Reading an antibody interface on a Chitinophaga helix-turn-helix protein

A tyrosine, set in a loop just after two prolines and a glycine, is the only aromatic residue in this site. The target is a helix-turn-helix domain-containing protein from Chitinophaga, possibly just one domain of it, and the binder is an antibody Fv. All structures and effects here come from computation, and none is measured in a laboratory.

Target: MPKKLEIVLLFAENLRRIRKEKGYSLRKLESRCVKIDNADLSRYEHADKNLYIGTLEEIAKALEVLAAELLLPPGYEIRKKE

Starting design: VH: EVQLVESGGGLVQPGGSLRLSCAASGYTLKNSYVHWVRQAPGKGLEWVARVHTGRLATSYNQKFKGRFTLSVDNSKNTAYLQMNSLRAEDTAVYYCARGSLAWWGQGTLVTVSS VL: DIQMTQSPSSLSASVGDRVTITCRSSQSLYYFFFGDLLHWYQQKPGKAPKLLIYTASNLESGVPSRFSGSGSGTDFTLTISSLQPEDFATYFCSQMRGGPATFGQGTKVEIK

This is the structural model for those sequences.
């Protein structure tokens, strides 16, 4: 099997961490999504499925986070230097 | 200028309580991690807890669970550490820090002594 | 929990010396795409820690280029290429890869 893309693995780890920090089950998160079901969310958290950028947006909105937080290490932020 | 300022430290008897504050200026705390890290005199750094100020999710060093509670008042741009059942070994400088521990306040001293 | 072991506990050096401090983690600190989530801090007496190096090898803004970080996985090094009078301080490594954030015990760099 080909190796999974690192950005998909990154997203999977960030998604799982942030969802758990909010206290959401996969079903609770699904209930906040429009197009994404529980099975898809499970696949994303296991890095078993790549995602479109629109999927990233929907998940970020459902978690009430910036899309960038799902693509950064824990605690990292984007800031303007100087 | 971006700053974190801790306050609320002082002398307290064993079994007592204190509430520490971490007030931010020059930026809004919302949607960031805030950490508390402590340092006993002459010792290393020990992570205490963190909160995400947007989603209000907390995580604690298991050593302090049940005694320390972290909270946020976003309208005051301030995070709080409530410390209960204090012991002599809790004597330390308590720092707040933001994000990935990139920005630190100057700390507030807590002394637990009879 | 990920344990961080730092070496040496202290060292004495002269201005102009090359100084090397090591940090070892009990588990890999690799975070997908970004590399190793290992950070180095400088702390002067009575002051808070100041970030020097983030993600093993990236120099924080405003930090002099004589500071550098290297290593990967579980083994990491902070190097000061030519020690200056303002560099006498204690240095810590940290991780935020997993579990509670943890720190090395520190390395005190003293004037010889």
């Amino acid at each position: 099997m080909p190796k999974k893309l690192e950005i998909v693995l990154l997203f999977a780890e960030n998604l799982r961490r942030i969802r758990k920090e909010k206290g959401y089950s996969l079903r609770k998160l699904e209930s906040r999504c429009v197009k994404i079901d529980n099975a898809d969310l499970s696949r994303y958290e296991h890095a078993d499925k790549n995602l479109y950028i629109g999927t990233l947006e929907e998940i970020a909105k459902a978690l009430e986070v910036l899309a960038a937080e799902l693509l950064l290490p824990p605690g990292y932020e984007i800031r303007k230097k100087e | 200028e971006v700053q974190l300022v801790e306050s609320g430290g002082g002398l307290v008897q064993p079994g007592g309580s204190l509430r520490l504050s971490c007030a931010a200026s020059g930026y809004t705390l919302k949607n960031s991690y805030v950490h508390w890290v402590r340092q006993a005199p002459g010792k290393g750094l020990e992570w205490v807890a963190r909160v995400h100020t947007g989603r209000l999710a907390t995580s604690y060093n298991q050593k302090f669970k049940g005694r320390f509670t972290l909270s946020v008042d976003n309208s005051k741009n301030t995070a709080y550490l409530q410390m209960n059942s204090l012991r002599a070994e809790d004597t330390a400088v308590y720092y707040c820090a933001r994000g990935s521990l990139a920005w630190w306040g100057q700390g507030t001293l807590v002394t637990v002594s009879s | 929990d990920i344990q961080m072991t730092q070496s040496p506990s202290s060292l004495s050096a002269s201005v102009g010396d090359r100084v090397t401090i090591t940090c070892r983690s009990s588990q890999s600190l690799y975070y997908f795409f970004f590399g190793d989530l290992l950070h180095w801090y400088q702390q002067k007496p009575g002051k808070a820690p100041k970030l020097l190096i983030y993600t093993a090898s990236n120099l924080e803004s405003g930090v002099p280029s004589r500071f550098s970080g290297s290593g990967s996985g579980t083994d990491f090094t902070l190097t000061i290429s030519s020690l200056q009078p303002e560099d006498f301080a204690t240095y810590f490594c940290s991780q935020m890869r997993g579990g509670p954030a943890t720190f090395g015990q520190g390395t005190k760099v003293e004037i010889k």

Numbering is sequential along each chain. Binder residues are marked VH or VL, and unmarked residues are the target's. Each step alters the working design, the best so far, which changes only when a variant outperforms it.

What happens when VH p.Ser32Gln is combined with VL p.Tyr30Phe?

Result: The pair is predicted to weaken binding. VH Ser32 only grazes Glu77, whereas VL Tyr30 packs against Glu6 and hydrogen-bonds to it. Phenylalanine lacks the hydroxyl for such a bond, a possible cause, but the variant cannot be placed reliably.

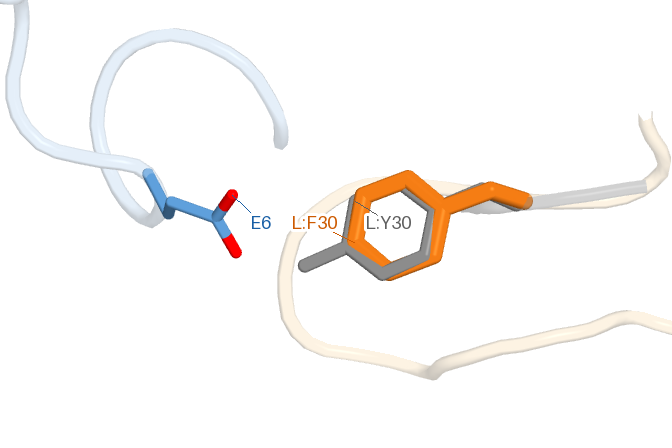
VL p.Tyr30Phe beside Glu6, with the old side chain gray, the new one orange and the target's residues blue. Only one of the repeated predictions is pictured each time, with dashes for its possible hydrogen bonds; the discussion ignores those that don't recur across predictions.

How does the design respond to VL p.Tyr31Arg and VL p.Leu37Ile?

Result: These are predicted to weaken binding greatly. VL Tyr31, in CDR-L1, lies against Leu10, Glu13, Pro73 and Pro74 and hydrogen-bonds to Asn14, while VL Leu37 rests on Pro73. A flexible, charged arginine may be a poor stand-in for the flat ring, though no dependable pose emerges.

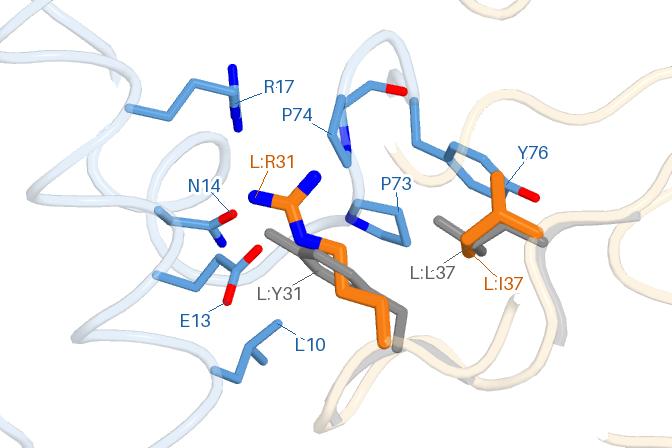
VL p.Tyr31Arg and VL p.Leu37Ile near Leu10, Asn14 and Pro73.

What follows from VH p.Trp103Arg with VL p.Tyr31Val?

Result: The substitutions are predicted to weaken binding. VH Trp103 packs on Arg79, where another arginine could be repelled. Valine is short and cannot offer Asn14 a side-chain hydrogen bond. With the pose uncertain, both explanations are inferences.

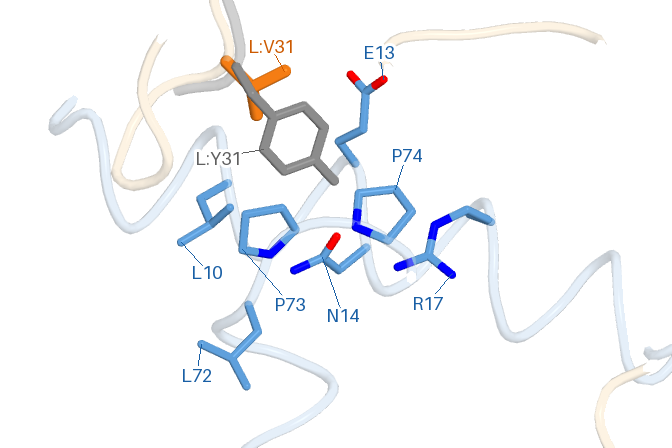
VL p.Tyr31Val near Leu10, Asn14 and Pro73.

What is the effect of VL p.Ser61Arg and VL p.Arg97Tyr?

Result: Predicted binding is about unchanged. VL Arg97 gives up its salt bridge to Glu13, and the tyrosine merely brushes Pro73 and Pro74. VL Arg61 just reaches Glu82, where serine had no lasting contact. VH Tyr33 trades Glu21 for Tyr76 and Glu77, which may offset the loss.

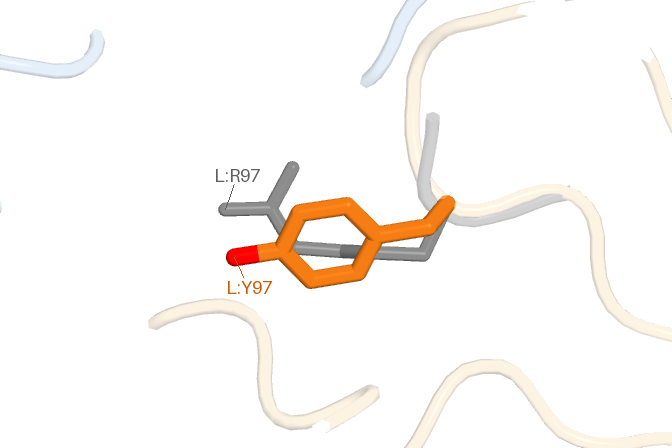
VL p.Arg97Tyr, with no target residue close enough to draw.

How do VH p.Arg50Asn and VL p.Tyr31His fare?

Result: Together they are predicted to weaken binding sharply, and no trustworthy pose is found. Neutral asparagine cannot keep the salt bridge from VH Arg50 to Glu21. Histidine's smaller, more polar ring may cover Leu10 and the prolines less well than tyrosine.

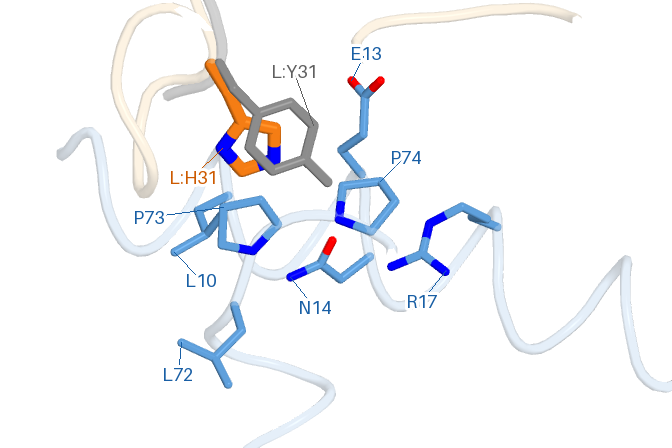
VL p.Tyr31His near Leu10, Asn14 and Pro74.

What do VH p.Asn31Ser and VL p.Phe34Trp do?

Result: They are predicted to strengthen binding, and both enter the working design. Tryptophan keeps phenylalanine's packing on Leu10, Leu71, Leu72 and Pro73 and adds a hydrogen bond to the Leu71 backbone. Its ring NH suits a greasy patch with an available carbonyl. The VH change only drops a faint touch on Glu77, so tryptophan is the likelier contributor, though it is not tested alone.

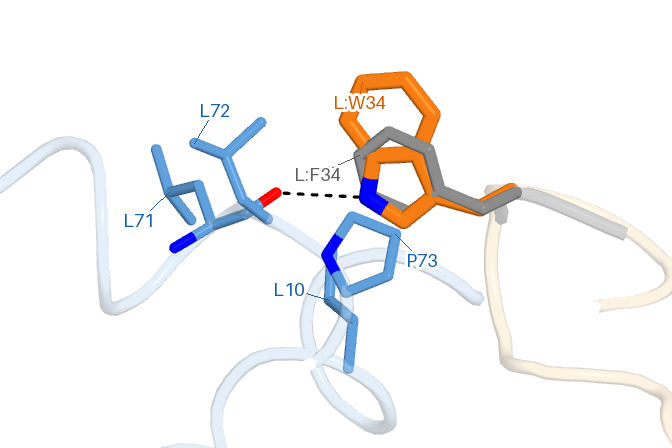
VL p.Phe34Trp with Leu10, Leu71, Leu72 and Pro73.

What comes of VH p.His52Gln, VH p.Ser100Gln and VL p.Trp34Met?

Result: This set is predicted to weaken binding. Methionine touches Leu72, Pro73 and Tyr76 but loses Leu10 and the Leu71 bond. VH Gln100 keeps serine's backbone bond to Gly75 and adds a bond to the Glu77 backbone, while VH position 52 stays marginal. Losing the broad ring plausibly outweighs that gain.

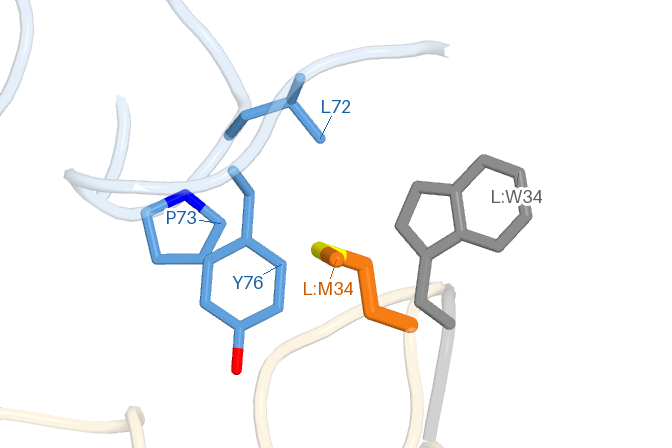
VL p.Trp34Met with Leu72, Pro73 and Tyr76.

How does VH p.Arg55Tyr perform alongside VL p.Phe32Leu?

Result: The combination is predicted to weaken binding. VH Arg55, in CDR-H2, forms salt bridges with Glu21 and Glu69. Tyrosine avoids the like charge of Arg17 and hydrogen-bonds to Glu21, but cannot pair charges. VL Leu32 retains Leu9 and Leu10, while several VL contacts with Glu6 disappear. Either substitution could be responsible.

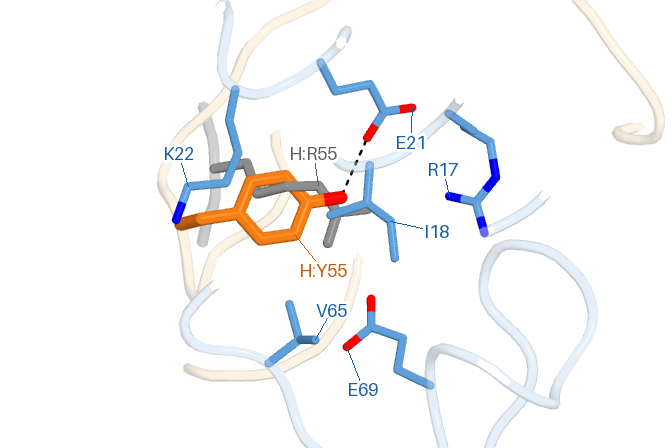
VH p.Arg55Tyr among Arg17, Glu21, Lys22 and Glu69.

What happens with VL p.Trp34Phe and VL p.Arg97Phe?

Result: These are predicted to weaken binding, and the pose shifts. VL Phe34 holds only Leu72 and Pro73, losing Leu10 and Leu71. VL Phe97 replaces the Glu13 salt bridge with no stable contact. Since an earlier variant tolerates losing that bridge, suspicion falls on the missing tryptophan.

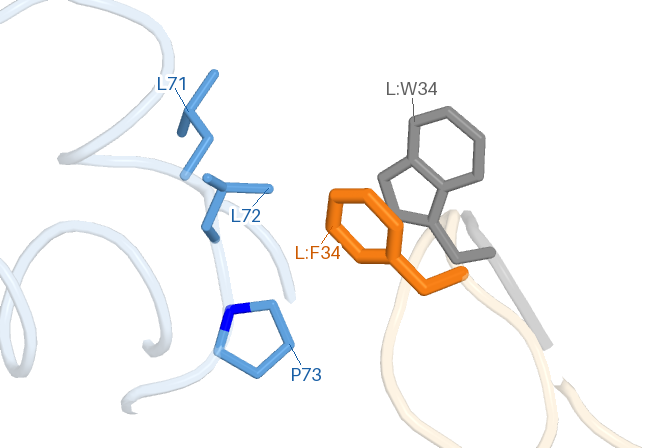
VL p.Trp34Phe beside Leu71, Leu72 and Pro73.

What is the outcome of VL p.Tyr30Arg with VL p.Arg97Asn?

Result: Binding is predicted to stay much the same. VL Arg30 scarcely reaches Glu6 despite their opposite charges, and VL Asn97 lets go of Glu13. New packing by VL Phe32 on Glu13 and VL Phe33 on Ile7 may compensate. Neither original polar contact looks indispensable.

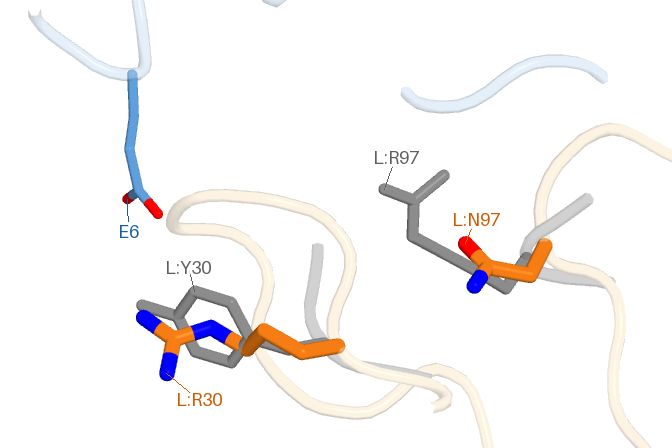
VL p.Tyr30Arg and VL p.Arg97Asn, with Glu6 drawn.

How does the design take VH p.Ser100Gly and VL p.Tyr30Phe?

Result: The pair is predicted to weaken binding. VH Ser100, in CDR-H3, packs on Gly75 and Tyr76 and bonds backbone to backbone with Gly75. Glycine hardly meets either, perhaps because it lacks a side chain and loosens the loop. VL Phe30 also loses the bond to Glu6, so the cost may be shared.

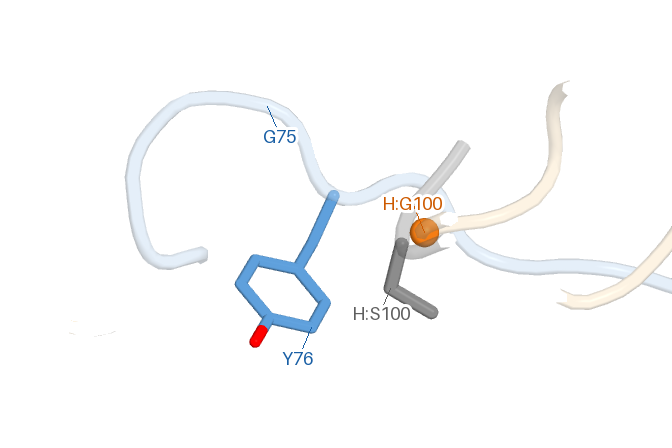
VH p.Ser100Gly beside Gly75 and Tyr76.

What results from VH p.Leu56Gly, VL p.Phe32Pro and VL p.Pro100Thr?

Result: The trio is predicted to strengthen binding and joins the working design. Proline keeps Leu9 and Leu10 but releases Glu6, and the other positions have no persistent target contact before or after. The pose shifts, with VH Tyr33 leaving Arg17 and Glu21 for Tyr76 and Glu77. Similar moves occur in less successful variants, so the contacts do not explain the gain. Altered loop shape is one possibility.

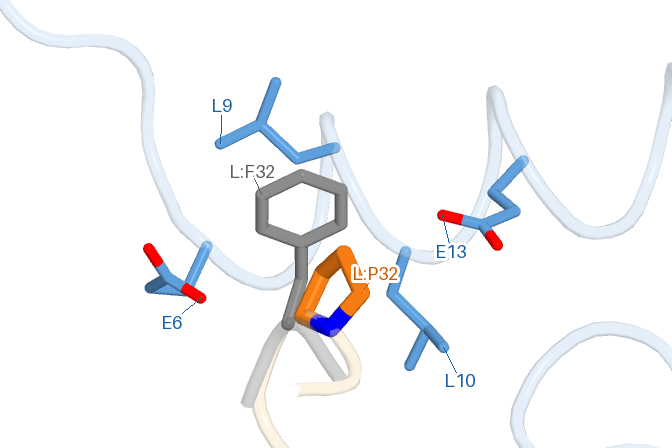
VL p.Phe32Pro with Glu6, Leu9, Leu10 and Glu13.

What is the effect of VH p.Leu29Ser and VH p.Ser31Asn?

Result: Both are carried forward, as together they are predicted to strengthen binding. The restored asparagine packs on Leu66, which the shorter serine only skims. VH position 29 stays off the target, but nearby VH Tyr27 gains packing on Glu77, suggesting that CDR-H1 settles differently.

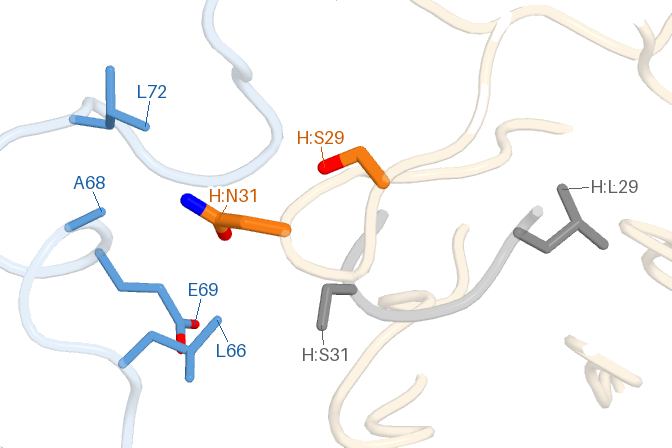
VH p.Ser31Asn and VH p.Leu29Ser, with Leu66, Ala68, Glu69 and Leu72 drawn.

What follows from VH p.Tyr27Ala and VL p.Tyr31Gly?

Result: They are predicted to weaken binding severely, leaving the pose unresolved. VH Tyr27 packs on Glu77 and hydrogen-bonds to it, and VL Tyr31 spans Leu10, Asn14 and the prolines. Such small replacements presumably leave gaps at both places.

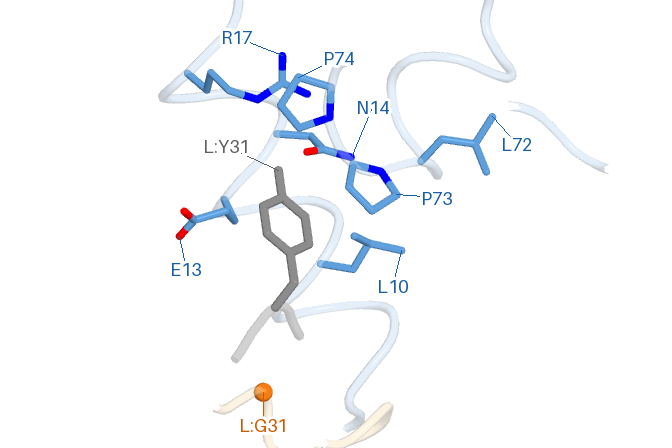
VL p.Tyr31Gly near Leu10, Asn14 and Pro73.

How do VH p.Tyr33Ala and VH p.Arg98His turn out?

Result: This pair is predicted to weaken binding substantially. VH Tyr33 packs on Gly75 and Tyr76 and bonds through its backbone to Glu77, whereas alanine keeps only a faint touch on Gly75. Neighboring contacts with this loop vanish too. VH position 98 barely meets Glu77 either way, making the lost ring the likelier cause.

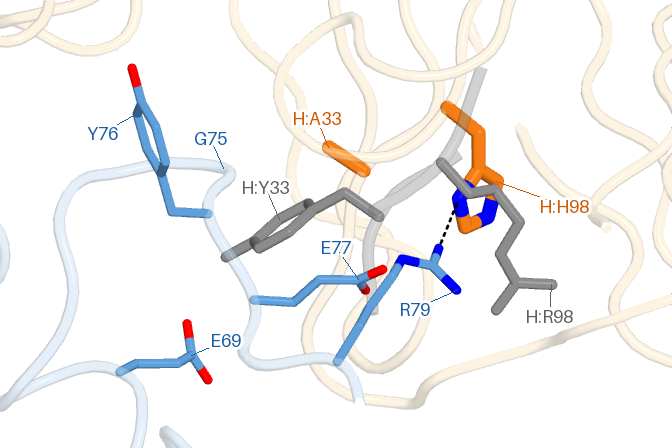
VH p.Tyr33Ala and VH p.Arg98His near Gly75, Tyr76 and Glu77.

What do VL p.Tyr30Asp, VL p.Tyr31Lys and VL p.Pro32His do?

Result: The three are predicted to weaken binding markedly, with no reliable pose. Aspartate could repel Glu6, where tyrosine makes a hydrogen bond. Lysine and histidine would bring polar groups to the packing around Leu9 and Leu10. Their separate effects are unknown.

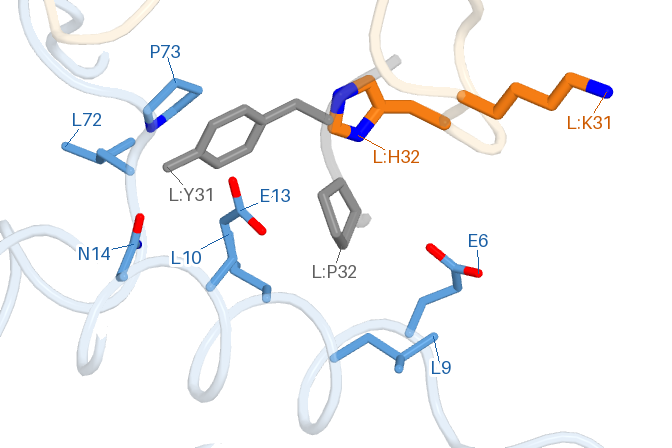
VL p.Tyr31Lys and VL p.Pro32His near Leu9, Leu10 and Asn14.

The best design overall is the one formed by VH p.Leu29Ser and VH p.Ser31Asn. It is predicted to bind far more strongly than the start, with a confidently modelled interface. Its net substitutions are VH p.Leu29Ser, VH p.Leu56Gly, VL p.Phe32Pro, VL p.Phe34Trp and VL p.Pro100Thr.

Final design: VH: EVQLVESGGGLVQPGGSLRLSCAASGYTSKNSYVHWVRQAPGKGLEWVARVHTGRGATSYNQKFKGRFTLSVDNSKNTAYLQMNSLRAEDTAVYYCARGSLAWWGQGTLVTVSS VL: DIQMTQSPSSLSASVGDRVTITCRSSQSLYYPFWGDLLHWYQQKPGKAPKLLIYTASNLESGVPSRFSGSGSGTDFTLTISSLQPEDFATYFCSQMRGGTATFGQGTKVEIK

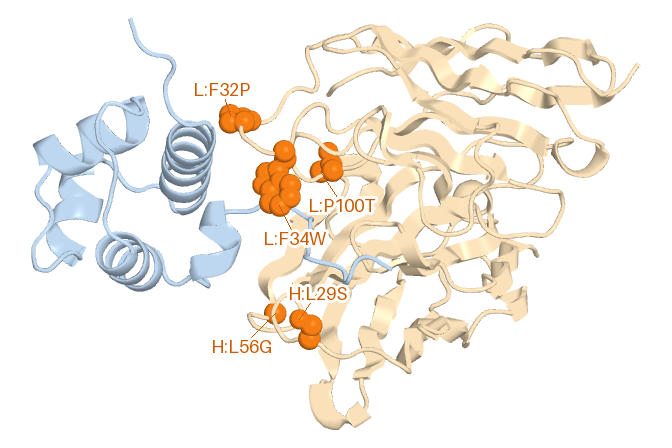
The final complex, with the target pale blue, the binder pale orange and side chains that differ from the start as orange spheres.

The predictions favor covering Leu10 and the stretch from Leu71 to Pro74 with aromatic rings that also hydrogen-bond: tyrosine at VL 31 for Asn14 and tryptophan at VL 34 for the Leu71 backbone. Every variant replacing either fares worse, although always with other substitutions present. Along Gly75 to Glu77, they favor tyrosines at VH 27 and 33 and serine at VH 100, combining close packing with hydrogen bonds. VH Trp103 against Arg79 and VH Arg55 near Glu69 seem worth keeping, while the salt bridge from VL Arg97 to Glu13 appears negotiable. They disfavor shrinking the central rings or exchanging them for charged side chains.